Student: The target is an aminoglycoside phosphotransferase domain-containing protein from Paenibacillaceae, and the binder is a nanobody.

Target sequence: MKKGIEIGRGRSAEVYEWGESQALKLYYEGYPPEWVTYEAEMGRIVAEAGVPTPAVFDMVDIEGRTGLVYERVTGPSMLHQVQSSPRKLTKCAREMARLQHAMHGCTTTLLPPQKERLEHAILDASGILQGKAQAICKVLDSYPEGDSICHGDFHPDNVIVAESGYRAIDWNNATIGDPLCDVARTSLMFQSPFHPLEQSSLMAIPLRMARILWNKIYLNEYRRLSHAKMEEIDRWMLPVAAARLREDVPGERAWLLGLIDDRLRVYA

Starting nanobody: QLQLVESGGGLVQAGGSMRLSCAASGTVPPPYMGWHRQAPGKQRELVAKIFFSYITYDDSVKGRFTISRDNTKNTVYLQMNSLKVEDTAVYYCAAGYNPDPSDWYWGQGTQVTVSS

The two are predicted to dock like this:
């Protein structure tokens, strides 16, 4: 009964306080209910597997809009924390790696297979990739299946910084797979030169340099924890970059194709 | 890629029963599994689906058809009772890892013919 103040807002929903200790994610009118159910089930699965994430409690209808009731985790996103306190970048980059490494120590039988999702996305991009799609899928076939919970869209805006610790959110892309694929995806997002918020200002170069530094610190810490070699992460850049083409990020296609061509020469 | 193999179709008299089966490849059960049908000259339509614990039936089959799944065999079933001539169609199995129909996989279809 107790929808409180708005504490966040995204593309698909607003987030409100809900009673004493909960949050309501209230989806905009017309949002497909099947995707709300999917988000709730993904969140429940990863929470039950021990991943640091807000617990999912209930699905409600508020004035014709569907909502999800979550454990309220008070604090900014990691992105916002660094934007407001840039000297926290090093700590946030390390804690991001630690959170992801903890997630990769969890498993379940209830999430979609990572390599299947990658293969589907690569083949969906066949119009752009042409004959390369088949070659990339062949390389992907040789890579490990893995059995780790992977986020699939892990970046600083999907981490809540709270007194109680760091919590990951937004599990719509979650899979079971190889953790180094998940790391490669995160690294690719940091490396991209085409970020919408940065392309319209004189701040574009300093912000890009901050992302490069963030990625370097993040990768160093993840590798320290996992003992992974950079080449083991880098080989995943090929299928991950190919799969990202279907996302149609403005201005990114040529950069992705260059990355793909470089990696085909090395790993095919 | 997920592959689907349907079985169990055929000819049945009106008022009779029939059970369709669909086995999915792989070891991870898809969270979405369902049945669609296409009658001659008509568009393919949803018959029944399971998505985790949520089951949906088309209104025309409620109370007559039952969908179920066996995750140990990675198989979905459609039990069809009190069959009518209007149920004559090709029945397609569908499965997927998310709710987006463009991401679903489809079987080859199995013919169900209900004679009067």
């Amino acid at each position: 009964m107790k929808k409180g103040i708005e504490i966040g807002r995204g593309r698909s929903a607003e987030v409100y306080e809900w009673g004493e200790s909960q949050a309501l994610k209230l989806y905009y009118e017309g949002y497909p209910p099947e995707w709300v159910t999917y988000e709730a089930e993904m969140g429940r699965i990863v929470a039950e597997a021990g991943v640091p994430t807000p617990a999912v409690f209930d699905m409600v209808d508020i004035e014709g809009r569907t909502g999800l009731v979550y454990e309220r985790v008070t604090g900014p996103s990691m992105l916002h924390q660094v934007q407001s306190s840039p000297r926290k970048l090093t700590k946030c980059a390390r804690e991001m790696a630690r959170l992801q490494h903890a997630m990769h120590g969890c498993t379940t039988t209830l999430l979609p297979p990572q390599k299947e999702r990658l293969e589907h996305a690569i083949l969906d991009a066949s119009g752009i990739l042409q004959g390369k799609a088949q070659a990339i899928c062949k390389v992907l076939d040789s890579y490990p299946e893995g059995d780790s919970i992977c986020h699939g869209d892990f970046h600083p805006d999907n981490v809540i910084v709270a007194e109680s610790g760091y919590r990951a959110i937004d599990w719509n892309n979650a899979t079971i797979g190889d953790p180094l694929c998940d790391v490669a995806r995160t690294s690719l997002m940091f490396q991209s030169p085409f970020h919408p918020l940065e392309q319209s200002s004189l701040m574009a170069i300093p912000l890009r340099m901050a992302r490069i530094l963030w990625n370097k610190i993040y990768l160093n810490e993840y590798r320290r924890l996992s003992h992974a070699k950079m080449e083991e992460i880098d080989r995943w850049m090929l299928p991950v970059a190919a799969a990202r083409l279907r996302e149609d990020v403005p201005g990114e296609r040529a950069w992705l194709l260059g990355l793909i061509d470089d990696r085909l020469r090395v790993y095919a | 890629q997920l592959q689907l193999v349907e079985s169990g179709g055929g000819l049945v008299q009106a008022g009779g029963s029939m059970r369709l089966s669909c086995a999915a490849s792989g070891t991870v059960p898809p969270p979405y599994m369902g049945w669609h049908r296409q009658a001659p000259g008509k568009q393919r339509e949803l018959v029944a689906k399971i998505f985790f614990s949520y089951i949906t039936y088309d209104d025309s089959v409620k109370g007559r058809f039952t969908i179920s799944r066996d995750n140990t065999k990675n198989t979905v079933y459609l039990q069809m009772n009190s069959l009518k001539v209007e149920d004559t169609a090709v029945y397609y199995c569908a499965a997927g890892y998310n709710p987006d129909p463009s991401d679903w996989y489809w079987g080859q279809g199995t013919q169900v013919t209900v004679s009067s």

With each chain numbered sequentially, without an antibody scheme, how does this design sit?

Tutor: Its CDR2 loop lays Phe51, Phe52 and Tyr54 along a target helix that includes Thr37, Tyr38 and Met42. CDR3 reaches from target Glu34 and Trp35 across to Pro112, His120 and Arg246. In CDR1, Val28 rests on target Pro113, while the backbone of the binder's first two residues hydrogen-bonds to target Glu116. All the structures, gains, losses and ties here are computed, not measured. Each mutant is compared with the reference, the best design so far, which begins as this one.

Student: What happens with tryptophan in place of Pro99 and arginine in place of Tyr105?

Tutor: In CDR3, Pro99 nestles against target Glu34, Trp35 and Tyr38, and Tyr105 hydrogen-bonds to target Glu116. Predicted binding is far weaker, and the nanobody cannot be placed reliably. Tryptophan may be too bulky for the proline's niche, but this pair doesn't separate the two effects.

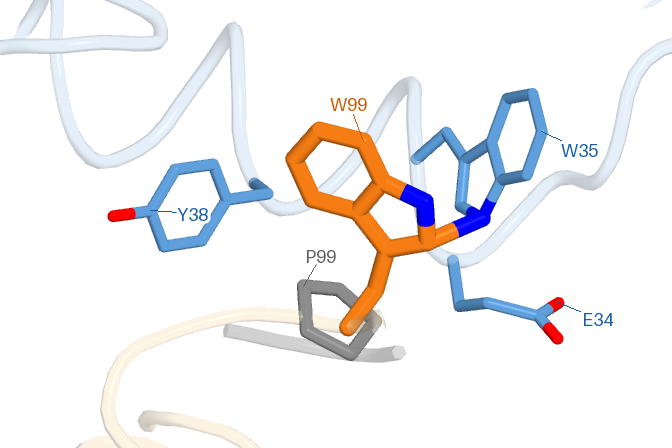
Tryptophan in place of Pro99 is shown by target Glu34, Trp35 and Tyr38, with the old side chain gray, the new one orange and the target's residues blue. In every panel, a dashed line is a polar contact in that particular model; the description keeps to bonds found in a majority of the models.

Student: And threonine in place of Ser102?

Tutor: This CDR3 serine only grazes target His120. Computed binding is about the same. Threonine brushes target His120 and Arg246, and binder Tyr105 now rests on that histidine. The position seems too peripheral for an extra methyl group to matter, so the reference stands.

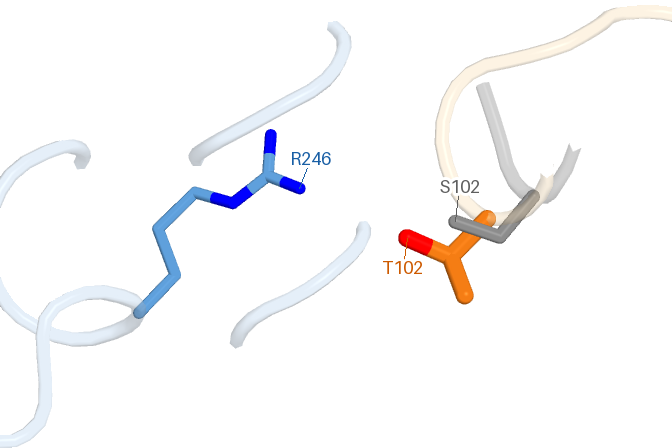
Threonine in place of Ser102 is shown with target Arg246.

Student: What about leucine in place of Phe52?

Tutor: The ring lies against Glu41, Met42 and Ile45 on the target helix. This mutant is disfavored by the calculation. Leucine keeps only the Glu41 contact, and binder Tyr105 loses its hydrogen bond to target Glu116. The smaller side chain probably cannot cover the greasy methionine and isoleucine patch as the ring does.

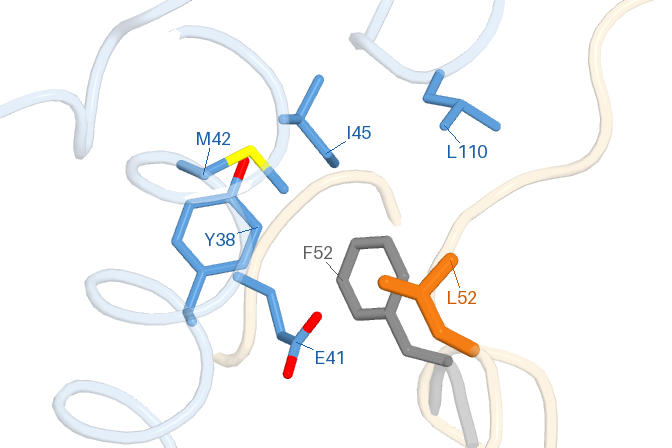
Leucine in place of Phe52 is shown among target residues including Glu41, Met42 and Ile45.

Student: How does glutamine in place of Val28 fare?

Tutor: Valine leans on Pro113 in a target loop. Predicted binding is essentially unchanged, and the mutation isn't kept. Glutamine gives up that contact and just skims target Thr109 and Leu111, which suggests that the valine's contact contributes little.

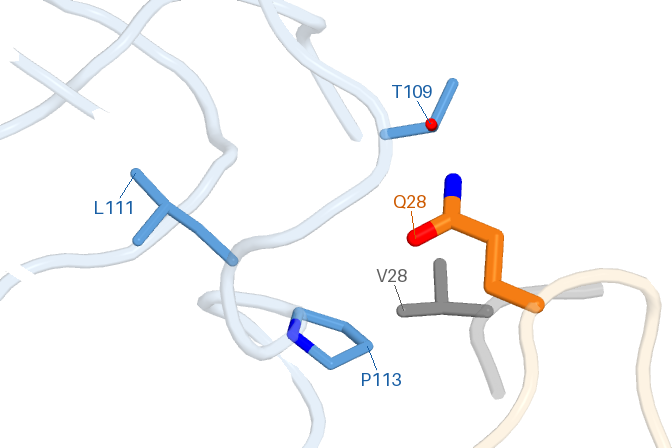
Glutamine in place of Val28 is shown with target Thr109, Leu111 and Pro113.

Student: Suppose there is glutamate in place of Asn98 and phenylalanine in place of Asp100.

Tutor: In CDR3, Asn98 sits against target Trp35 and Tyr38, while Asp100 hardly reaches Trp35. Computed binding goes down sharply. Glu98 leaves the aromatic pair for a salt bridge with target Arg117, and Phe100 settles on Trp35. Among other shifts, binder Pro99 loses target Glu34, and binder Asp103 comes near the like charge of target Asp124. The new contacts may come at the cost of the loop's overall fit, though neither mutation can be blamed alone.

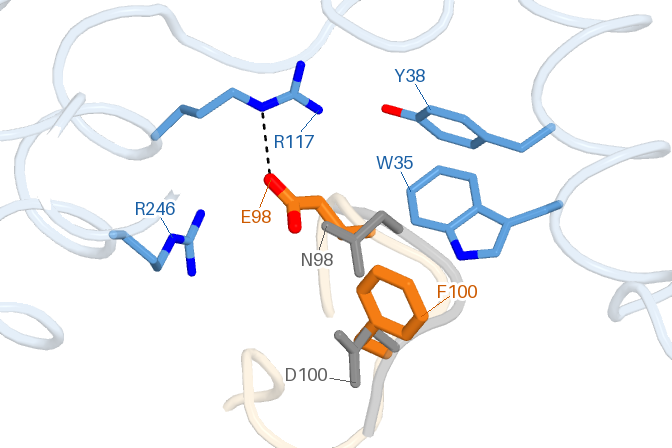
Glutamate in place of Asn98 and phenylalanine in place of Asp100 are shown with target Trp35, Tyr38, Arg117 and Arg246.

Student: What does asparagine in place of Pro99 do?

Tutor: It removes the ring that meets target Glu34, Trp35 and Tyr38, with no accompanying mutation. Predicted binding is much weaker, and no trustworthy bound arrangement emerges. Proline both restricts the backbone and offers a compact nonpolar surface, and losing either could explain this.

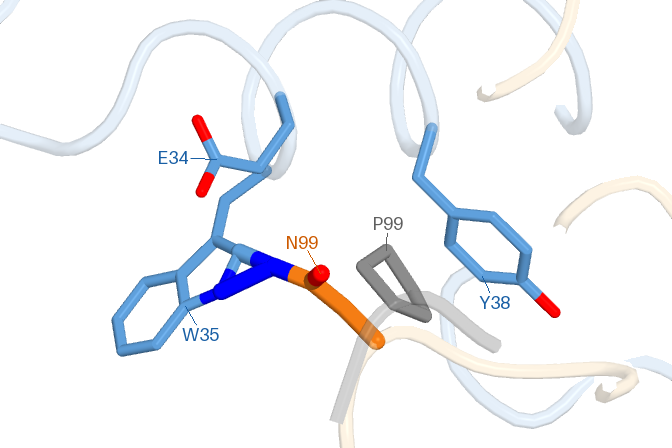
Asparagine in place of Pro99 is shown with target Glu34, Trp35 and Tyr38.

Student: And methionine in place of Pro99?

Tutor: This offers a flexible, nonpolar side chain to the same target patch around Trp35. The calculation strongly disfavors it, and the placement is too uncertain for contacts to be read. Hydrophobic character alone apparently cannot stand in for proline.

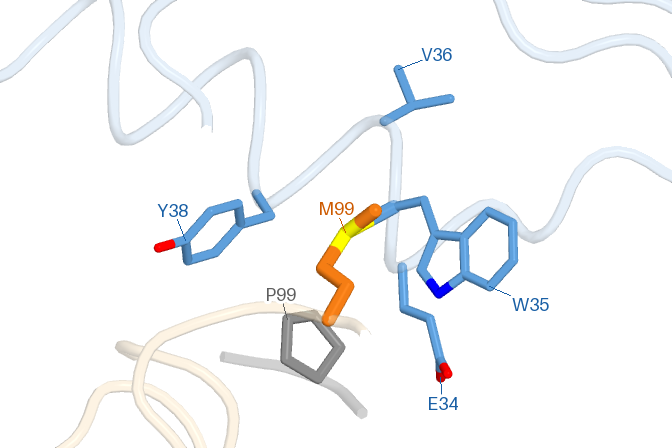
Methionine in place of Pro99 is shown with target Glu34, Trp35, Val36 and Tyr38.

Student: How about alanine in place of Val28?

Tutor: That trims the side chain resting on target Pro113. Computed binding holds about level, so valine stays. Alanine scarcely reaches Pro113, and binder Gln1, Leu2 and Tyr105 lose their hydrogen bonds to target Glu116. Meanwhile binder Asp103 and Tyr105 gain contacts with target His120. This edge of the interface seems able to trade one set of contacts for another.

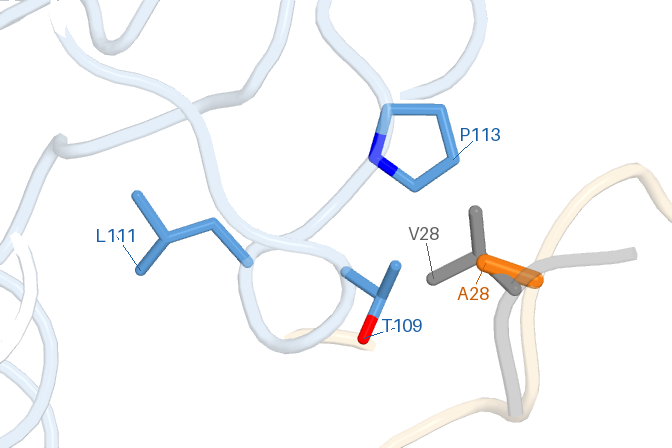
Alanine in place of Val28 is shown with target Thr109, Leu111 and Pro113.

Student: What follows from phenylalanine in place of Tyr97 with histidine in place of Pro99?

Tutor: Tyr97 lies against target Pro112, Pro113 and Glu116, and its backbone hydrogen-bonds to target Tyr38, part of the patch that Pro99 covers. Predicted binding is far weaker, with no dependable model of the complex. Given the single mutants, losing proline is probably enough, so this says little about the tyrosine's hydroxyl.

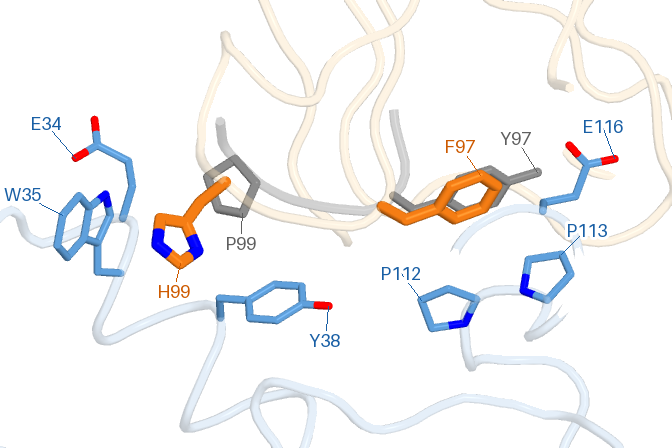
Phenylalanine in place of Tyr97 and histidine in place of Pro99 are shown with target Glu34, Trp35, Tyr38, Pro112, Pro113 and Glu116.

Student: And serine in place of Pro29?

Tutor: This CDR1 proline makes only glancing contact with target Thr109. The calculation is roughly indifferent, and the reference is unchanged. Serine finds no lasting partner. Binder Leu2 and Tyr97 lose contact with target Glu116, while Tyr105 gains target His120. Unlike Pro99, this proline seems to support nothing essential.

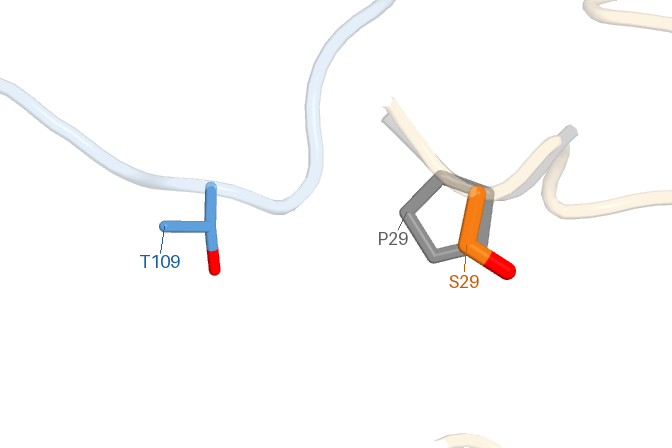
Serine in place of Pro29 is shown with target Thr109.

Student: What about isoleucine in place of Pro99?

Tutor: A branched hydrophobe takes over the spot facing target Glu34, Trp35 and Tyr38. Computed binding goes down steeply, and the nanobody has no convincing position on the target. Since polar, flexible and branched replacements all fare badly, the likely requirement is proline's own shape or the backbone bend it imposes.

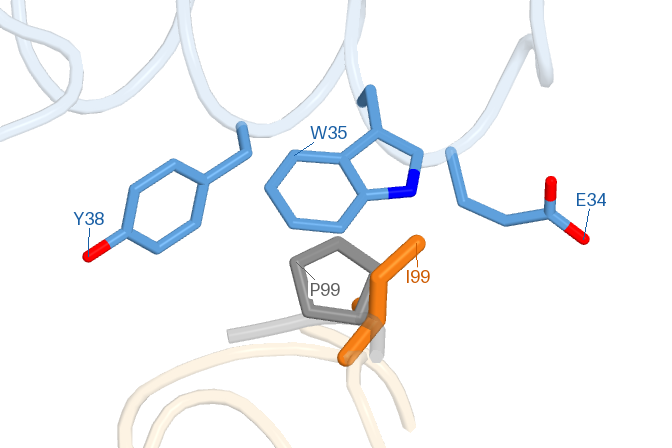
Isoleucine in place of Pro99 is shown with target Glu34, Trp35 and Tyr38.

Student: How does arginine in place of Lys49 compare?

Tutor: Lys49, in CDR2, forms a salt bridge with target Glu34. Predicted binding stays much the same, and arginine isn't adopted. Despite its positive charge, it barely reaches Glu34. Elsewhere, some contacts again shift from target Glu116 to His120. The salt bridge may be worth little, as is common when water competes for surface charges.

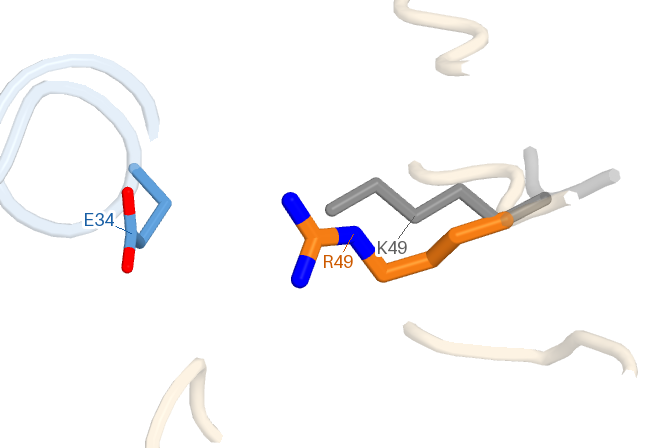
Arginine in place of Lys49 is shown with target Glu34.

Student: And tyrosine in place of Pro31?

Tutor: Pro31, in CDR1, has no consistent contact with the target. Predicted binding is stronger, and this mutant becomes the reference. Tyr31 fits against target Tyr38, Met42, Leu110 and Pro112 and hydrogen-bonds to the backbone of Leu110. Binder Phe51 also gains target Glu34, although Gln1, Leu2 and Tyr97 lose contacts with target Glu116. The ring probably fills a vacant, largely nonpolar hollow between helix and loop, with its hydroxyl as an anchor.

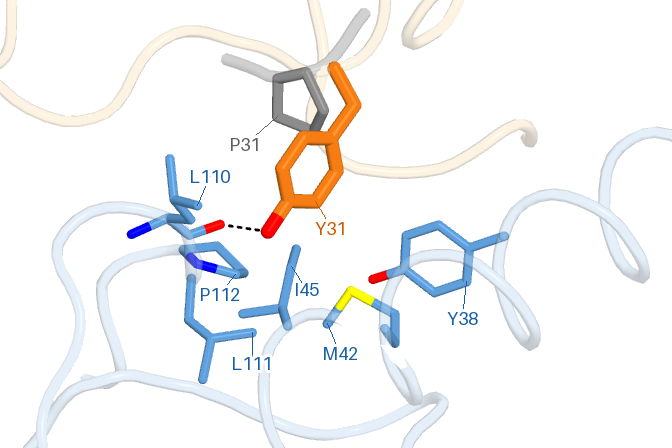
Tyrosine in place of Pro31 is shown among target residues including Tyr38, Met42, Leu110 and Pro112.

Student: With Tyr31 carried forward, what about asparagine in place of Lys49 and glutamate in place of Tyr54?

Tutor: Lys49 pairs with target Glu34, and Tyr54 rests on target Thr37. Computed binding goes up, so both mutations join the reference. Asn49 has no stable target contact, while Glu54 hydrogen-bonds to Thr37. Binder Leu2 regains its backbone bond to target Glu116, and binder Asp103 slips off target His120. A hydrogen-bond acceptor may suit the threonine's hydroxyl better than the ring does, but the credit can't be assigned to either mutation. The salt bridge is dispensable, at least in this combination.

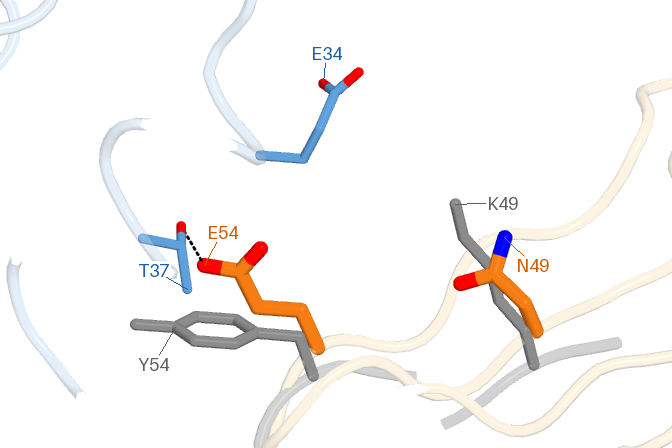
Glutamate in place of Tyr54 and asparagine in place of Lys49 are shown with target Glu34 and Thr37.

Student: What happens with valine in place of Phe51 and leucine in place of Tyr97?

Tutor: In the current reference, Phe51 covers target Glu34, Thr37 and Tyr38, while Tyr97 touches target Pro112 and bonds through its backbone to Tyr38. The pair is disfavored by the calculation and isn't kept. Val51 loses steady contact with the target. Leu97 keeps the backbone bond but lies against target Arg117 and His120. Binder Pro30 and Phe52 gain some packing, yet Tyr31 loses target Met42 and its hydrogen bond to target Leu110. One or both of the replaced rings may help seat Tyr31, besides making contacts of their own.

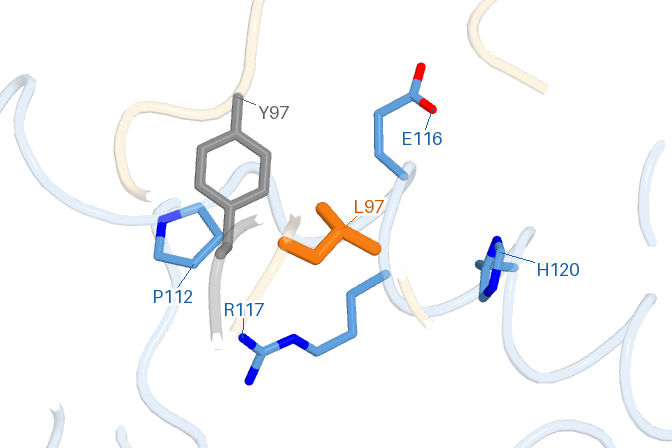
Leucine in place of Tyr97 is shown with target Pro112, Glu116, Arg117 and His120.

Student: Which design comes out best overall?

Tutor: The one with tyrosine in place of Pro31, asparagine in place of Lys49 and glutamate in place of Tyr54. Its predicted binding is far stronger than the starting design's, and its interface is modelled with confidence.

Final nanobody: QLQLVESGGGLVQAGGSMRLSCAASGTVPPYYMGWHRQAPGKQRELVANIFFSEITYDDSVKGRFTISRDNTKNTVYLQMNSLKVEDTAVYYCAAGYNPDPSDWYWGQGTQVTVSS

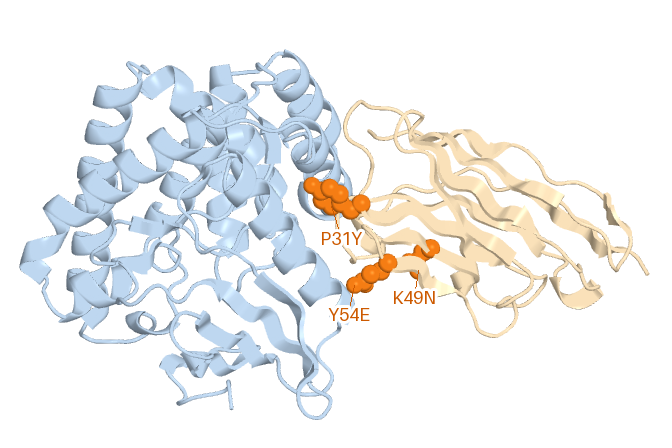
The whole final complex is shown with the target pale blue, the binder pale orange and the side chains that differ from the start as orange spheres.

Student: So what does this target want from a binder?

Tutor: The predictions favor rings gathered around target Tyr38. That means proline at binder position 99, beside target Trp35, a broad hydrophobe such as phenylalanine at 52 along the helix, and tyrosine at 31, reaching between target Met42 and Pro112 to the backbone of Leu110. On evidence from paired mutations only, they also favor keeping binder Phe51, Tyr97, Asn98 and Asp100, and combining Asn49 with Glu54 opposite target Thr37. Binder Asp103 retains a salt bridge to target Arg246, though no mutant tests it directly.

Binder positions 28, 29 and 102 tolerate the substitutions tried, and contacts with target Glu116 and His120 appear exchangeable. What the predictions disfavor is replacing Pro99, swapping the central aromatic rings for smaller aliphatic side chains, or gaining a salt bridge at the apparent expense of CDR3's fit against target Trp35 and Tyr38.